# Shaping a minibinder for a ferritin-like diiron protein

Let's begin with a lysine. It projects from a helix of our target, a bacterial ferritin-like diiron domain-containing protein, and our starting minibinder holds it with the backbone of a loop. Every structure and binding effect here is predicted by computation, and none is measured in a laboratory.

Here is the target: MSIFGVTKGTELEKEIDGYCKGEEQGAGMYAALACLAKERGLHEVSDVLMEVAKDEIRHSGIYAVLNGHANEDIFELLRKIAPIESAGVEKLNEFAKRVRDLGLEEAANQIEAAASDEGRHGELLKDLVLKFS

And here is the 93-residue starting binder: SVREDVEEILEDAPFMLPRAIALRVYNLLSVNVVPDDPDLDDLADDAFEKLAAALSSGDEADWEAARDAAREFRDDLIEERDRRRAARGEPSD

The two are predicted to dock like this:
Amino acid sequence: MSIFGVTKGTELEKEIDGYCKGEEQGAGMYAALACLAKERGLHEVSDVLMEVAKDEIRHSGIYAVLNGHANEDIFELLRKIAPIESAGVEKLNEFAKRVRDLGLEEAANQIEAAASDEGRHGELLKDLVLKFS
Amino acid sequence: SVREDVEEILEDAPFMLPRAIALRVYNLLSVNVVPDDPDLDDLADDAFEKLAAALSSGDEADWEAARDAAREFRDDLIEERDRRRAARGEPSD
């Protein structure tokens, strides 16, 4: 029995949307604190904060599913996203150049690493679609 | 409202990663579902493709095409929702 969309159109819908956004925002904040902790050499603190952030993103995903926000056909959405990941790589690398031009070397390095991750994610999603659809 | 949401997405799109825009548009569709309307589904797909193309190219012509497609989807969505509400005896949005 699927939980997809079961709260949509009910009296709970607005509150579920609120929980979804709240978990998403909380996960982002804990990931930011984890980034700072790692920079300061507090690796155990960073790892715990990333574990919490991961759980909060999972919770946000459950609330999104309850309100029918995700595509029940998983691969339809993934097929749409995978081809556009390369545009994100280019956009982030161009942004990193602008950041580096301001003299912000380590910030630019971090953004370039994120751009590399976007490329890797695009390949992972493409392979996932090919393997399981 | 859907009209306000579409304009906000179009205004924000140049400052967002393509995946984020695609997911944001997808979320808009999820909260505004109109069942059994393949023409509206086609318009949504067209808007997705054009937004992705514009984000890839950065060309103003592609942005213009993307804006036109998104607004066509918005207008048809509102019209169909109003038609269905009128059929149920409810007021328009």
């Amino acid at each position: 029995m699927s939980i997809f969309g079961v709260t949509k159109g009910t009296e709970l819908e607005k509150e579920i949307d609120g929980y979804c956004k709240g978990e998403e925002q909380g996960a982002g904040m804990y990931a930011a604190l984890a980034c700072l902790a790692k920079e300061r050499g507090l690796h155990e603190v960073s790892d715990v904060l990333m574990e919490v952030a991961k759980d909060e993103i999972r919770h946000s995903g459950i609330y999104a599913v309850l309100n029918g926000h995700a595509n029940e056909d998983i691969f339809e959405l993934l097929r749409k996203i995978a081809p556009i990941e390369s545009a994100g790589v280019e956009k982030l690398n161009e942004f990193a150049k602008r950041v580096r031009d301001l003299g912000l070397e380590e910030a630019a390095n971090q953004i370039e690493a994120a751009a590399s991750d976007e490329g890797r994610h695009g390949e992972l999603l493409k392979d996932l679609v090919l393997k399981f659809s | 409202s859907v009209r306000e949401d579409v304009e906000e997405i179009l205004e924000d799109a140049p400052f967002m990663l393509p995946r984020a825009i695609a997911l944001r548009v997808y979320n808009l569709l999820s909260v505004n579902v109109v069942p059994d309307d393949p023409d509206l589904d086609d318009l949504a797909d067209d808007a997705f493709e054009k937004l992705a193309a514009a984000l890839s190219s950065g060309d103003e012509a592609d942005w213009e095409a993307a804006r036109d497609a998104a607004r066509e989807f918005r207008d048809d969505l509102i019209e169909e929702r109003d038609r269905r509400r009128a059929a149920r005896g409810e007021p328009s949005d």

That lysine is target K91, hydrogen-bonded to binder P14 and M16. From there, the binder's helix 2 runs past target I81 and L77 toward H69. We compare each variant with the running best, initially this starting design, and carry mutations forward only when they improve on it.

## Trial 1: F15W and Y26T

Binder F15, in the loop, grazes target K91. On helix 2, binder Y26 rests against target L77 and N71 and hydrogen-bonds to the N71 backbone. One would expect this variant to bind more weakly than the running best. It yields no reliable pose, so we can only suspect that threonine lacks the tyrosine's reach.

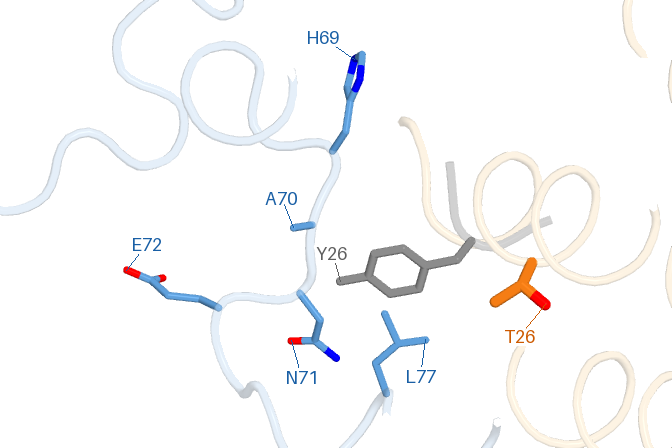
Y26T, overlaid on the earlier pose, with the old side chain gray, the new one orange, and target residues including N71 and L77 blue. The close-ups each come from a single predicted structure, whose polar contacts are dashed; the description keeps to bonds found in a majority of the models.

## Trial 2: S30A and L55S

Binder S30, on helix 2, brushes target K8, G68 and H69, while L55, on helix 3, brushes target A87. The variant is predicted to perform far better than the running best, and we keep both mutations. A30 packs against target N71, and S55 hydrogen-bonds to target K91. A polar partner plausibly suits that lysine, though we cannot divide the credit.

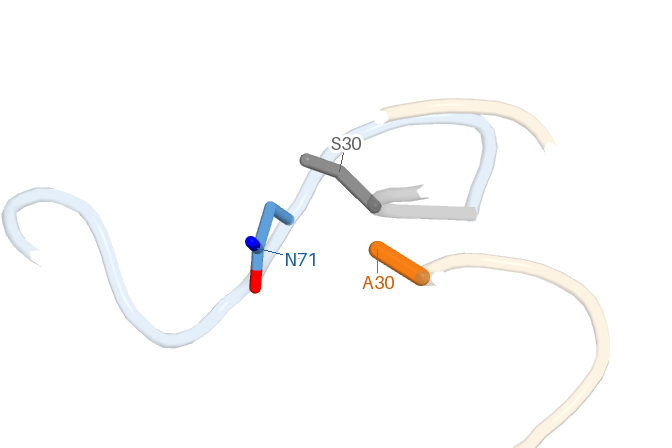
S30A beside target N71, with the old binder overlaid on the new pose.

## Trial 3: L17S and A22E

The binder's loop residue L17 leans on target L92 and E118, and A22, on helix 2, skims target I81 and I84. If you make these mutations, predicted binding goes down sharply. No dependable pose emerges, but shrinking a leucine and placing charge beside isoleucines could both spoil hydrophobic packing.

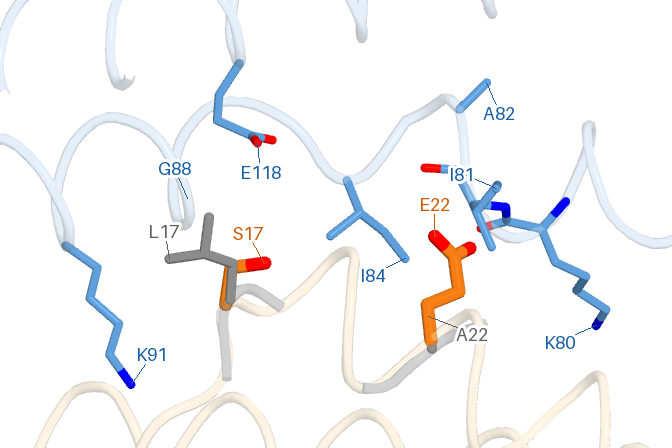
L17S and A22E, overlaid on the earlier pose, near target I81, I84 and E118.

## Trial 4: P18M and A22R

Binder P18, at the start of helix 2, sits against target A87 and G88, with A22 again near the target's isoleucines. Modeling suggests that the binder loses a great deal of affinity. With the pose uncertain, my guess is that long side chains fit poorly where the helices approach closely.

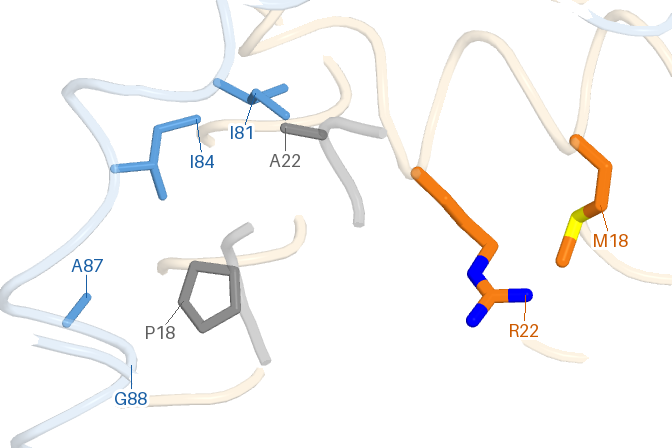
A22R and P18M, overlaid on the earlier pose, with target I81, I84, A87 and G88.

## Trial 5: P18I and L23F

Now the same proline changes along with binder L23, which meets target L77 from helix 2. As for this pair, the binder is expected to end up binding far worse. There is no trustworthy pose to explain why, although both replacements add bulk.

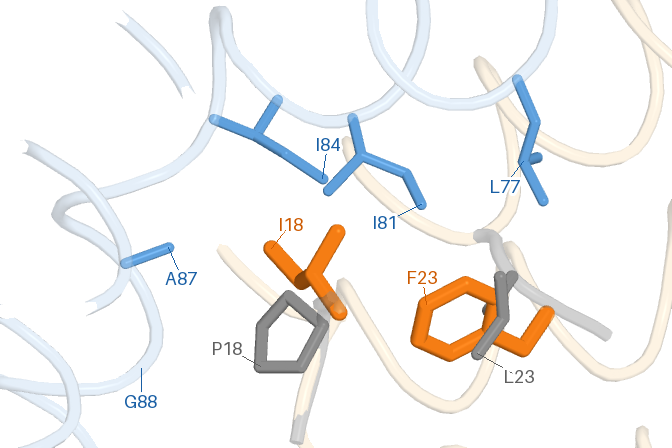
P18I and L23F with target L77, I81, A87 and G88.

## Trial 6: L17G, R19S and A30N

Binder R19, on helix 2, lies across target I81 and I84 and forms a salt bridge with E118. Binder L17 touches target L92 and E118, and A30 touches target N71. One would expect this variant to bind far more weakly. The pose shifts: S19 hydrogen-bonds to target E85, G17 has no lasting contact, and N30 only grazes the surface. Lost packing is a likely cost.

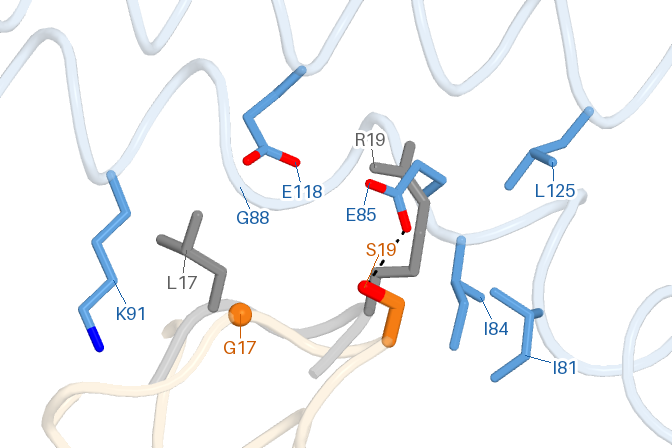
R19S and L17G with target I81, I84, E85 and E118.

## Trial 7: P18F, R19S and A22G

All three sit early in binder helix 2, with P18 on target A87 and G88, R19 bridging to target E118, and A22 skimming the isoleucines. The variant is predicted to perform worse than the running best. S19 packs against target I84 and E85 and hydrogen-bonds to the latter, but F18 and G22 make only glancing contact. Perhaps the ring cannot reproduce proline's close fit.

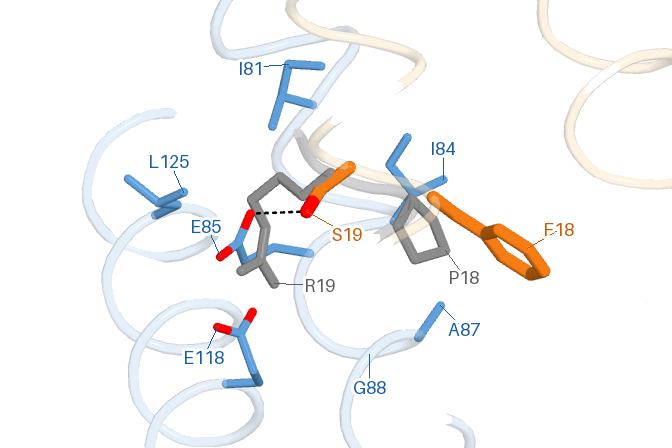
R19S and P18F with target I84, E85, A87 and G88.

## Trial 8: A30S, V33D and F48V

Binder A30 touches target N71, V33 in the following loop has no regular partner, and F48, on helix 3, rests on target I84. If you make these mutations, computed binding goes up, so all three stay. The restored S30 hydrogen-bonds to target K8 and the G68 backbone, D33 forms a salt bridge with K8, and V48 hardly reaches I84. The new polar contacts may outweigh the lost packing.

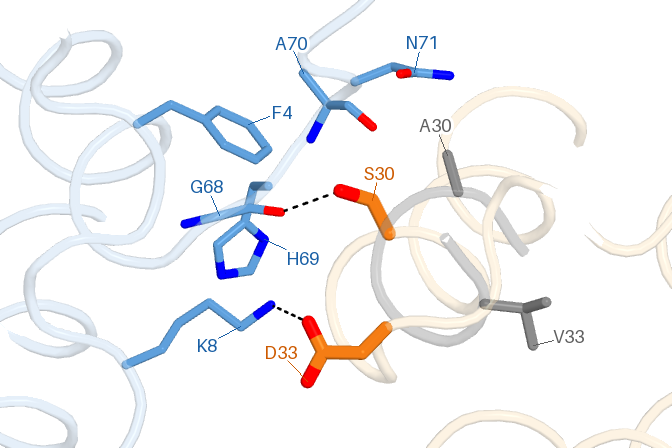
A30S and V33D with target K8, G68 and N71.

## Trial 9: Y26D, V31D and D41Y

Binder Y26 now covers target L77, K80 and I81, and V31, on helix 2, meets target H69. On helix 3, D41 pairs with target K80 but lies near the like-charged E76. Modeling suggests a large loss of affinity. Y41 packs against target E76, while D26 and D31 hydrogen-bond to target N71 and H69, respectively. Yet binder N27 loses its hold on H69, and D26 brings negative charge near E76. That repulsion and the missing ring at 26 probably hurt.

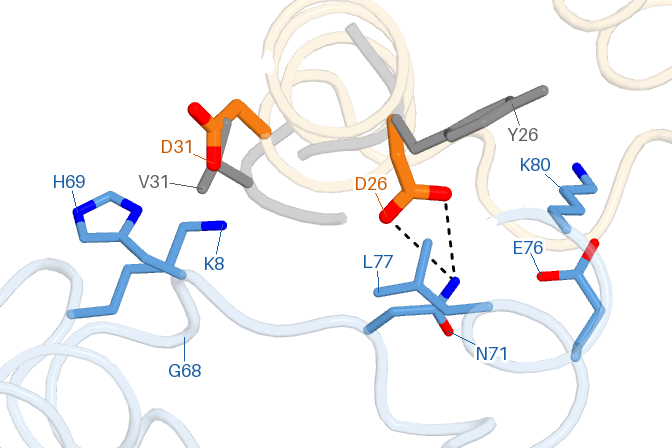
Y26D and V31D with target H69, N71, E76 and L77.

## Trial 10: R19S and A52I

Binder R19 lies against target I81 and forms salt bridges with E85 and E118, while A52, on helix 3, makes no consistent contact. As for these mutations, the binder ends up with better predicted binding, and we carry both forward. S19 hydrogen-bonds to target E85, and I52 reaches target I84. Since R19S also appears in weaker variants, it is tempting to credit the new hydrophobic contact, but no trial isolates it.

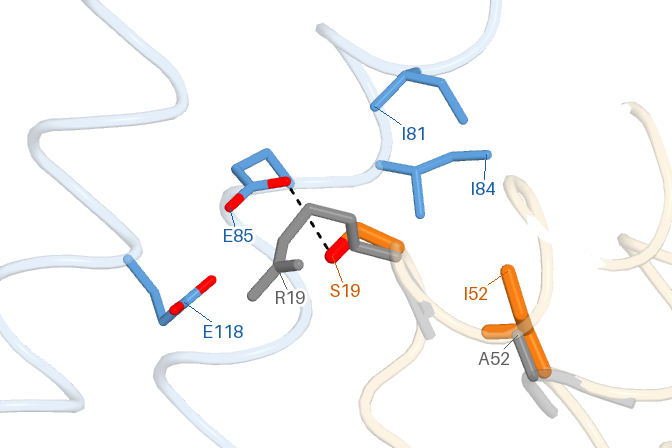
R19S and A52I with target I81, I84, E85 and E118.

## Trial 11: L17M and Y26I

Binder L17 touches target L92, and Y26 spans target L77, K80 and I81. One would expect this variant to bind much more weakly than the running best. M17 actually adds contact with target G88 and E118, while I26 loses I81. Shape may matter here, but the contacts alone don't explain so large a drop.

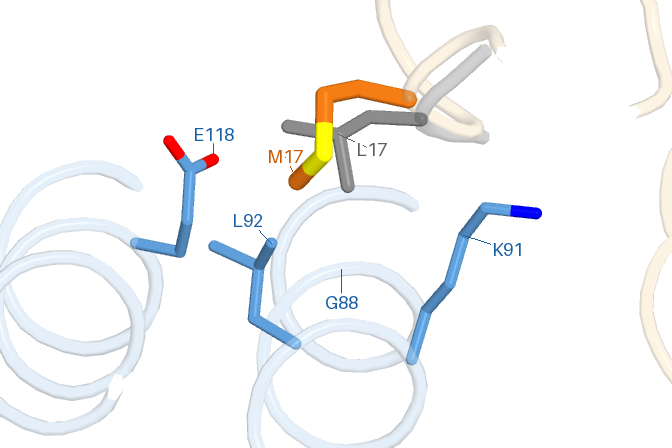
L17M with target G88, K91, L92 and E118.

## Trial 12: N27R and S30N

On helix 2, binder N27 hydrogen-bonds to target H69 and the A70 backbone, and S30 to target K8 and the backbone of G68 and A70. The variant is predicted to perform on par with the running best, which we retain. R27 only brushes H69, but N30 packs against H69 and A70 and hydrogen-bonds to target N71. Gains and losses may cancel.

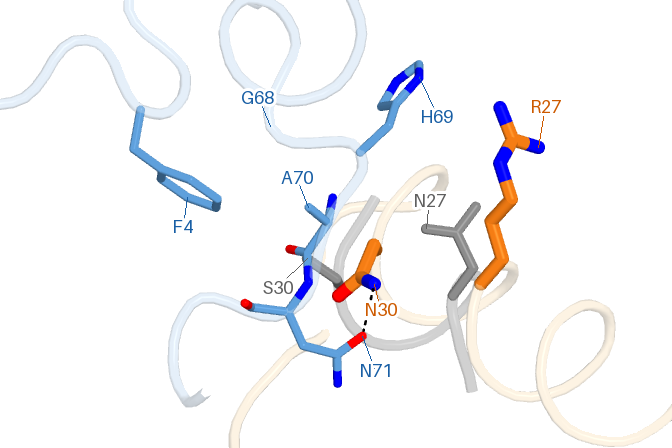
S30N and N27R with target H69, A70 and N71.

## Trial 13: L23F and Y26Q

Binder L23 and Y26 share target L77 and I81, and Y26 also reaches K80. If you make these mutations, predicted binding goes down. F23 keeps the leucine's partners, whereas Q26 lets go of I81. A flexible, polar glutamine probably covers this patch less well than tyrosine.

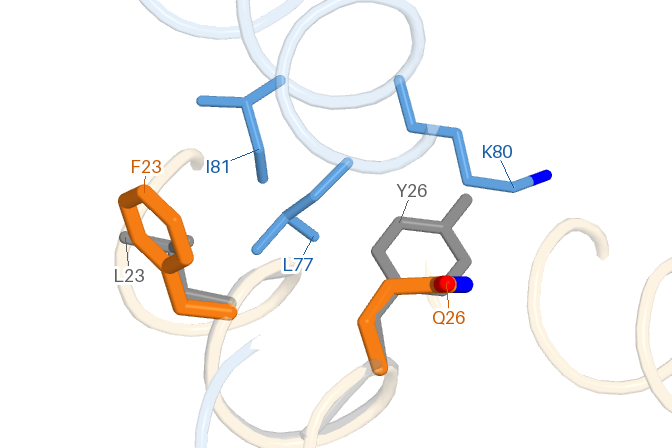
Y26Q and L23F with target L77, K80 and I81.

## Trial 14: S30L and V31S

Binder S30 hydrogen-bonds to target K8, G68 and A70, and V31 rests on target H69. Modeling suggests that affinity falls steeply. L30 touches target N71 but gives up those bonds, S31 scarcely meets H69, and binder N27 loses H69 and A70. The polar network along this target loop seems to unravel.

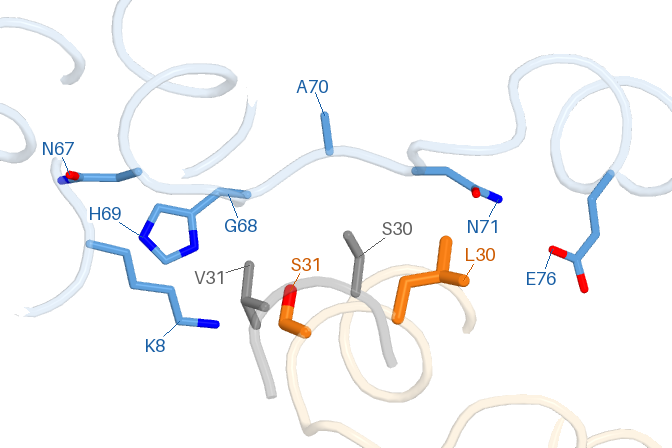
S30L and V31S with target K8, G68, H69, A70 and N71.

## Trial 15: L17G, S19G and N27S

These binder residues contact target L92, E85 and H69, respectively. As for trimming all three, the binder is expected to end up binding far worse. G19 still reaches E85 through its backbone, but G17 loses L92, and S27 only skims H69. Glycine may also loosen the start of helix 2.

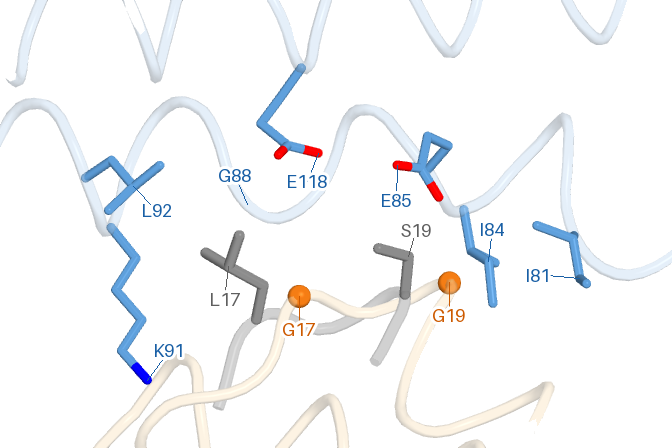
S19G and L17G with target E85, K91 and L92.

## Trial 16: S30N and V31E

We return to binder S30, bonded to target K8, G68 and A70, and V31, against target H69. One would expect this variant to bind more weakly. Both new side chains touch H69, but binder N27 loses that histidine, and binder S19 loses its hydrogen bond to target E85. S30N appears tolerated in trial 12, so suspicion falls on the glutamate, though N27R clouds that comparison.

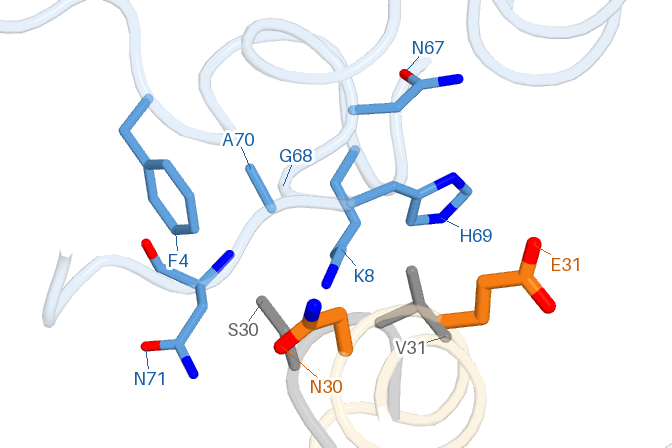
S30N and V31E with target K8, H69, A70 and N71.

## Trial 17: P18V and L23V

Binder P18 fits against target A87 and G88, and L23 against target L77 and I81. The variant is predicted to perform far worse than the running best. V18 contacts target I84 instead, and V23 only just reaches I81. Valine is likely too short at 23 and a poor substitute for the proline ring at 18.

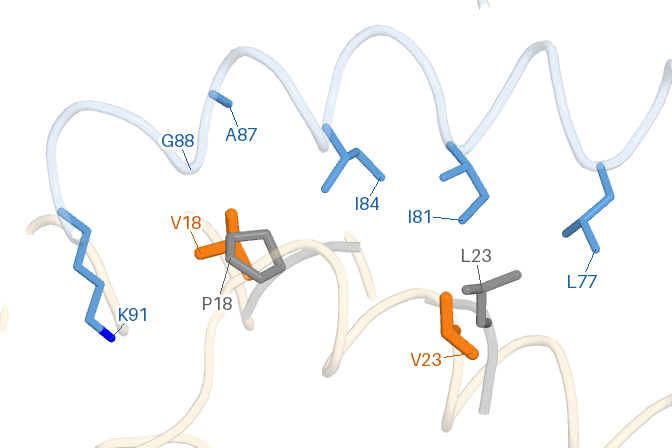
P18V and L23V with target L77, I81, I84, A87 and G88.

## Trial 18: M16Q, L17F and S55D

Binder S55 and the backbone of M16 hydrogen-bond to target K91, while L17 meets target L92. If you make these mutations, modeled binding goes down. D55 gains a salt bridge to K91, and F17 touches target L92 and E118, but Q16 loses the backbone bond and binder P18 slips off target G88. The larger ring may displace the loop.

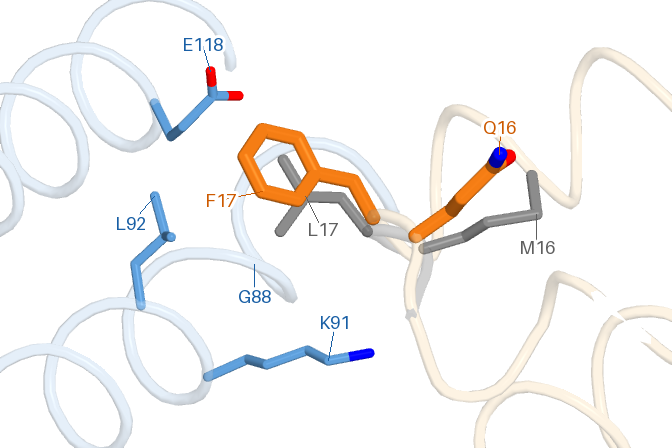
L17F and M16Q with target G88, K91, L92 and E118.

## Trial 19: L17E, V31A and D45A

Binder L17 and V31 rest on target L92 and H69, respectively, and D45, on helix 3, forms a salt bridge with target K80. Modeling suggests that the binder loses much of its affinity. E17 faces the like-charged target E118, A31 merely brushes H69, and A45 gives up the bridge. Any of these could contribute.

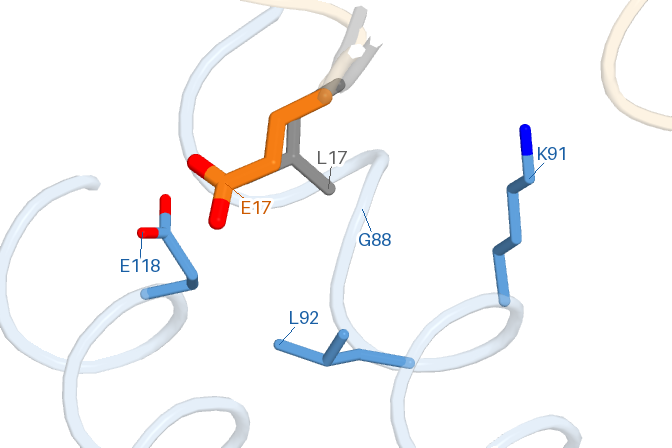
L17E with target G88, K91, L92 and E118.

## What this target wants

The overall best is the trial 10 design, predicted to bind far better than the start, with a confidently modeled interface. It carries R19S, V33D, F48V, A52I and L55S, and position 30 is back to serine.

Here is its sequence: SVREDVEEILEDAPFMLPSAIALRVYNLLSVNDVPDDPDLDDLADDAVEKLIAASSSGDEADWEAARDAAREFRDDLIEERDRRRAARGEPSD

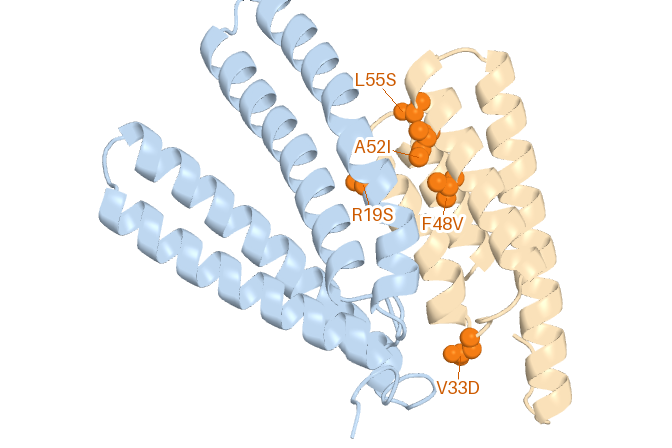
The final complex, with the target pale blue, the binder pale orange, and side chains that differ from the start as orange spheres.

Because every trial combines mutations, treat these preferences as inferences. In the middle of the site, the predictions favor closely fitted hydrophobic side chains: binder L17 on target L92, P18 on target A87 and G88, L23 and aromatic Y26 over target L77 and I81, and I52 on target I84.

Around that patch, they favor short polar partners. Target K91 takes the binder's loop backbone and S55, and target E85 takes S19. The target loop from G68 to A70 takes binder N27 and S30, with nonpolar V31 against its histidine. Binder D33 and D45 supply negative charge for target K8 and K80.

The predictions disfavor replacing binder L17, P18, L23 or Y26, since every variant that does so fares worse. They also caution against long charged residues at binder position 22, leucine at 30, smaller or acidic residues at 31, and new acids facing target E76 or E118.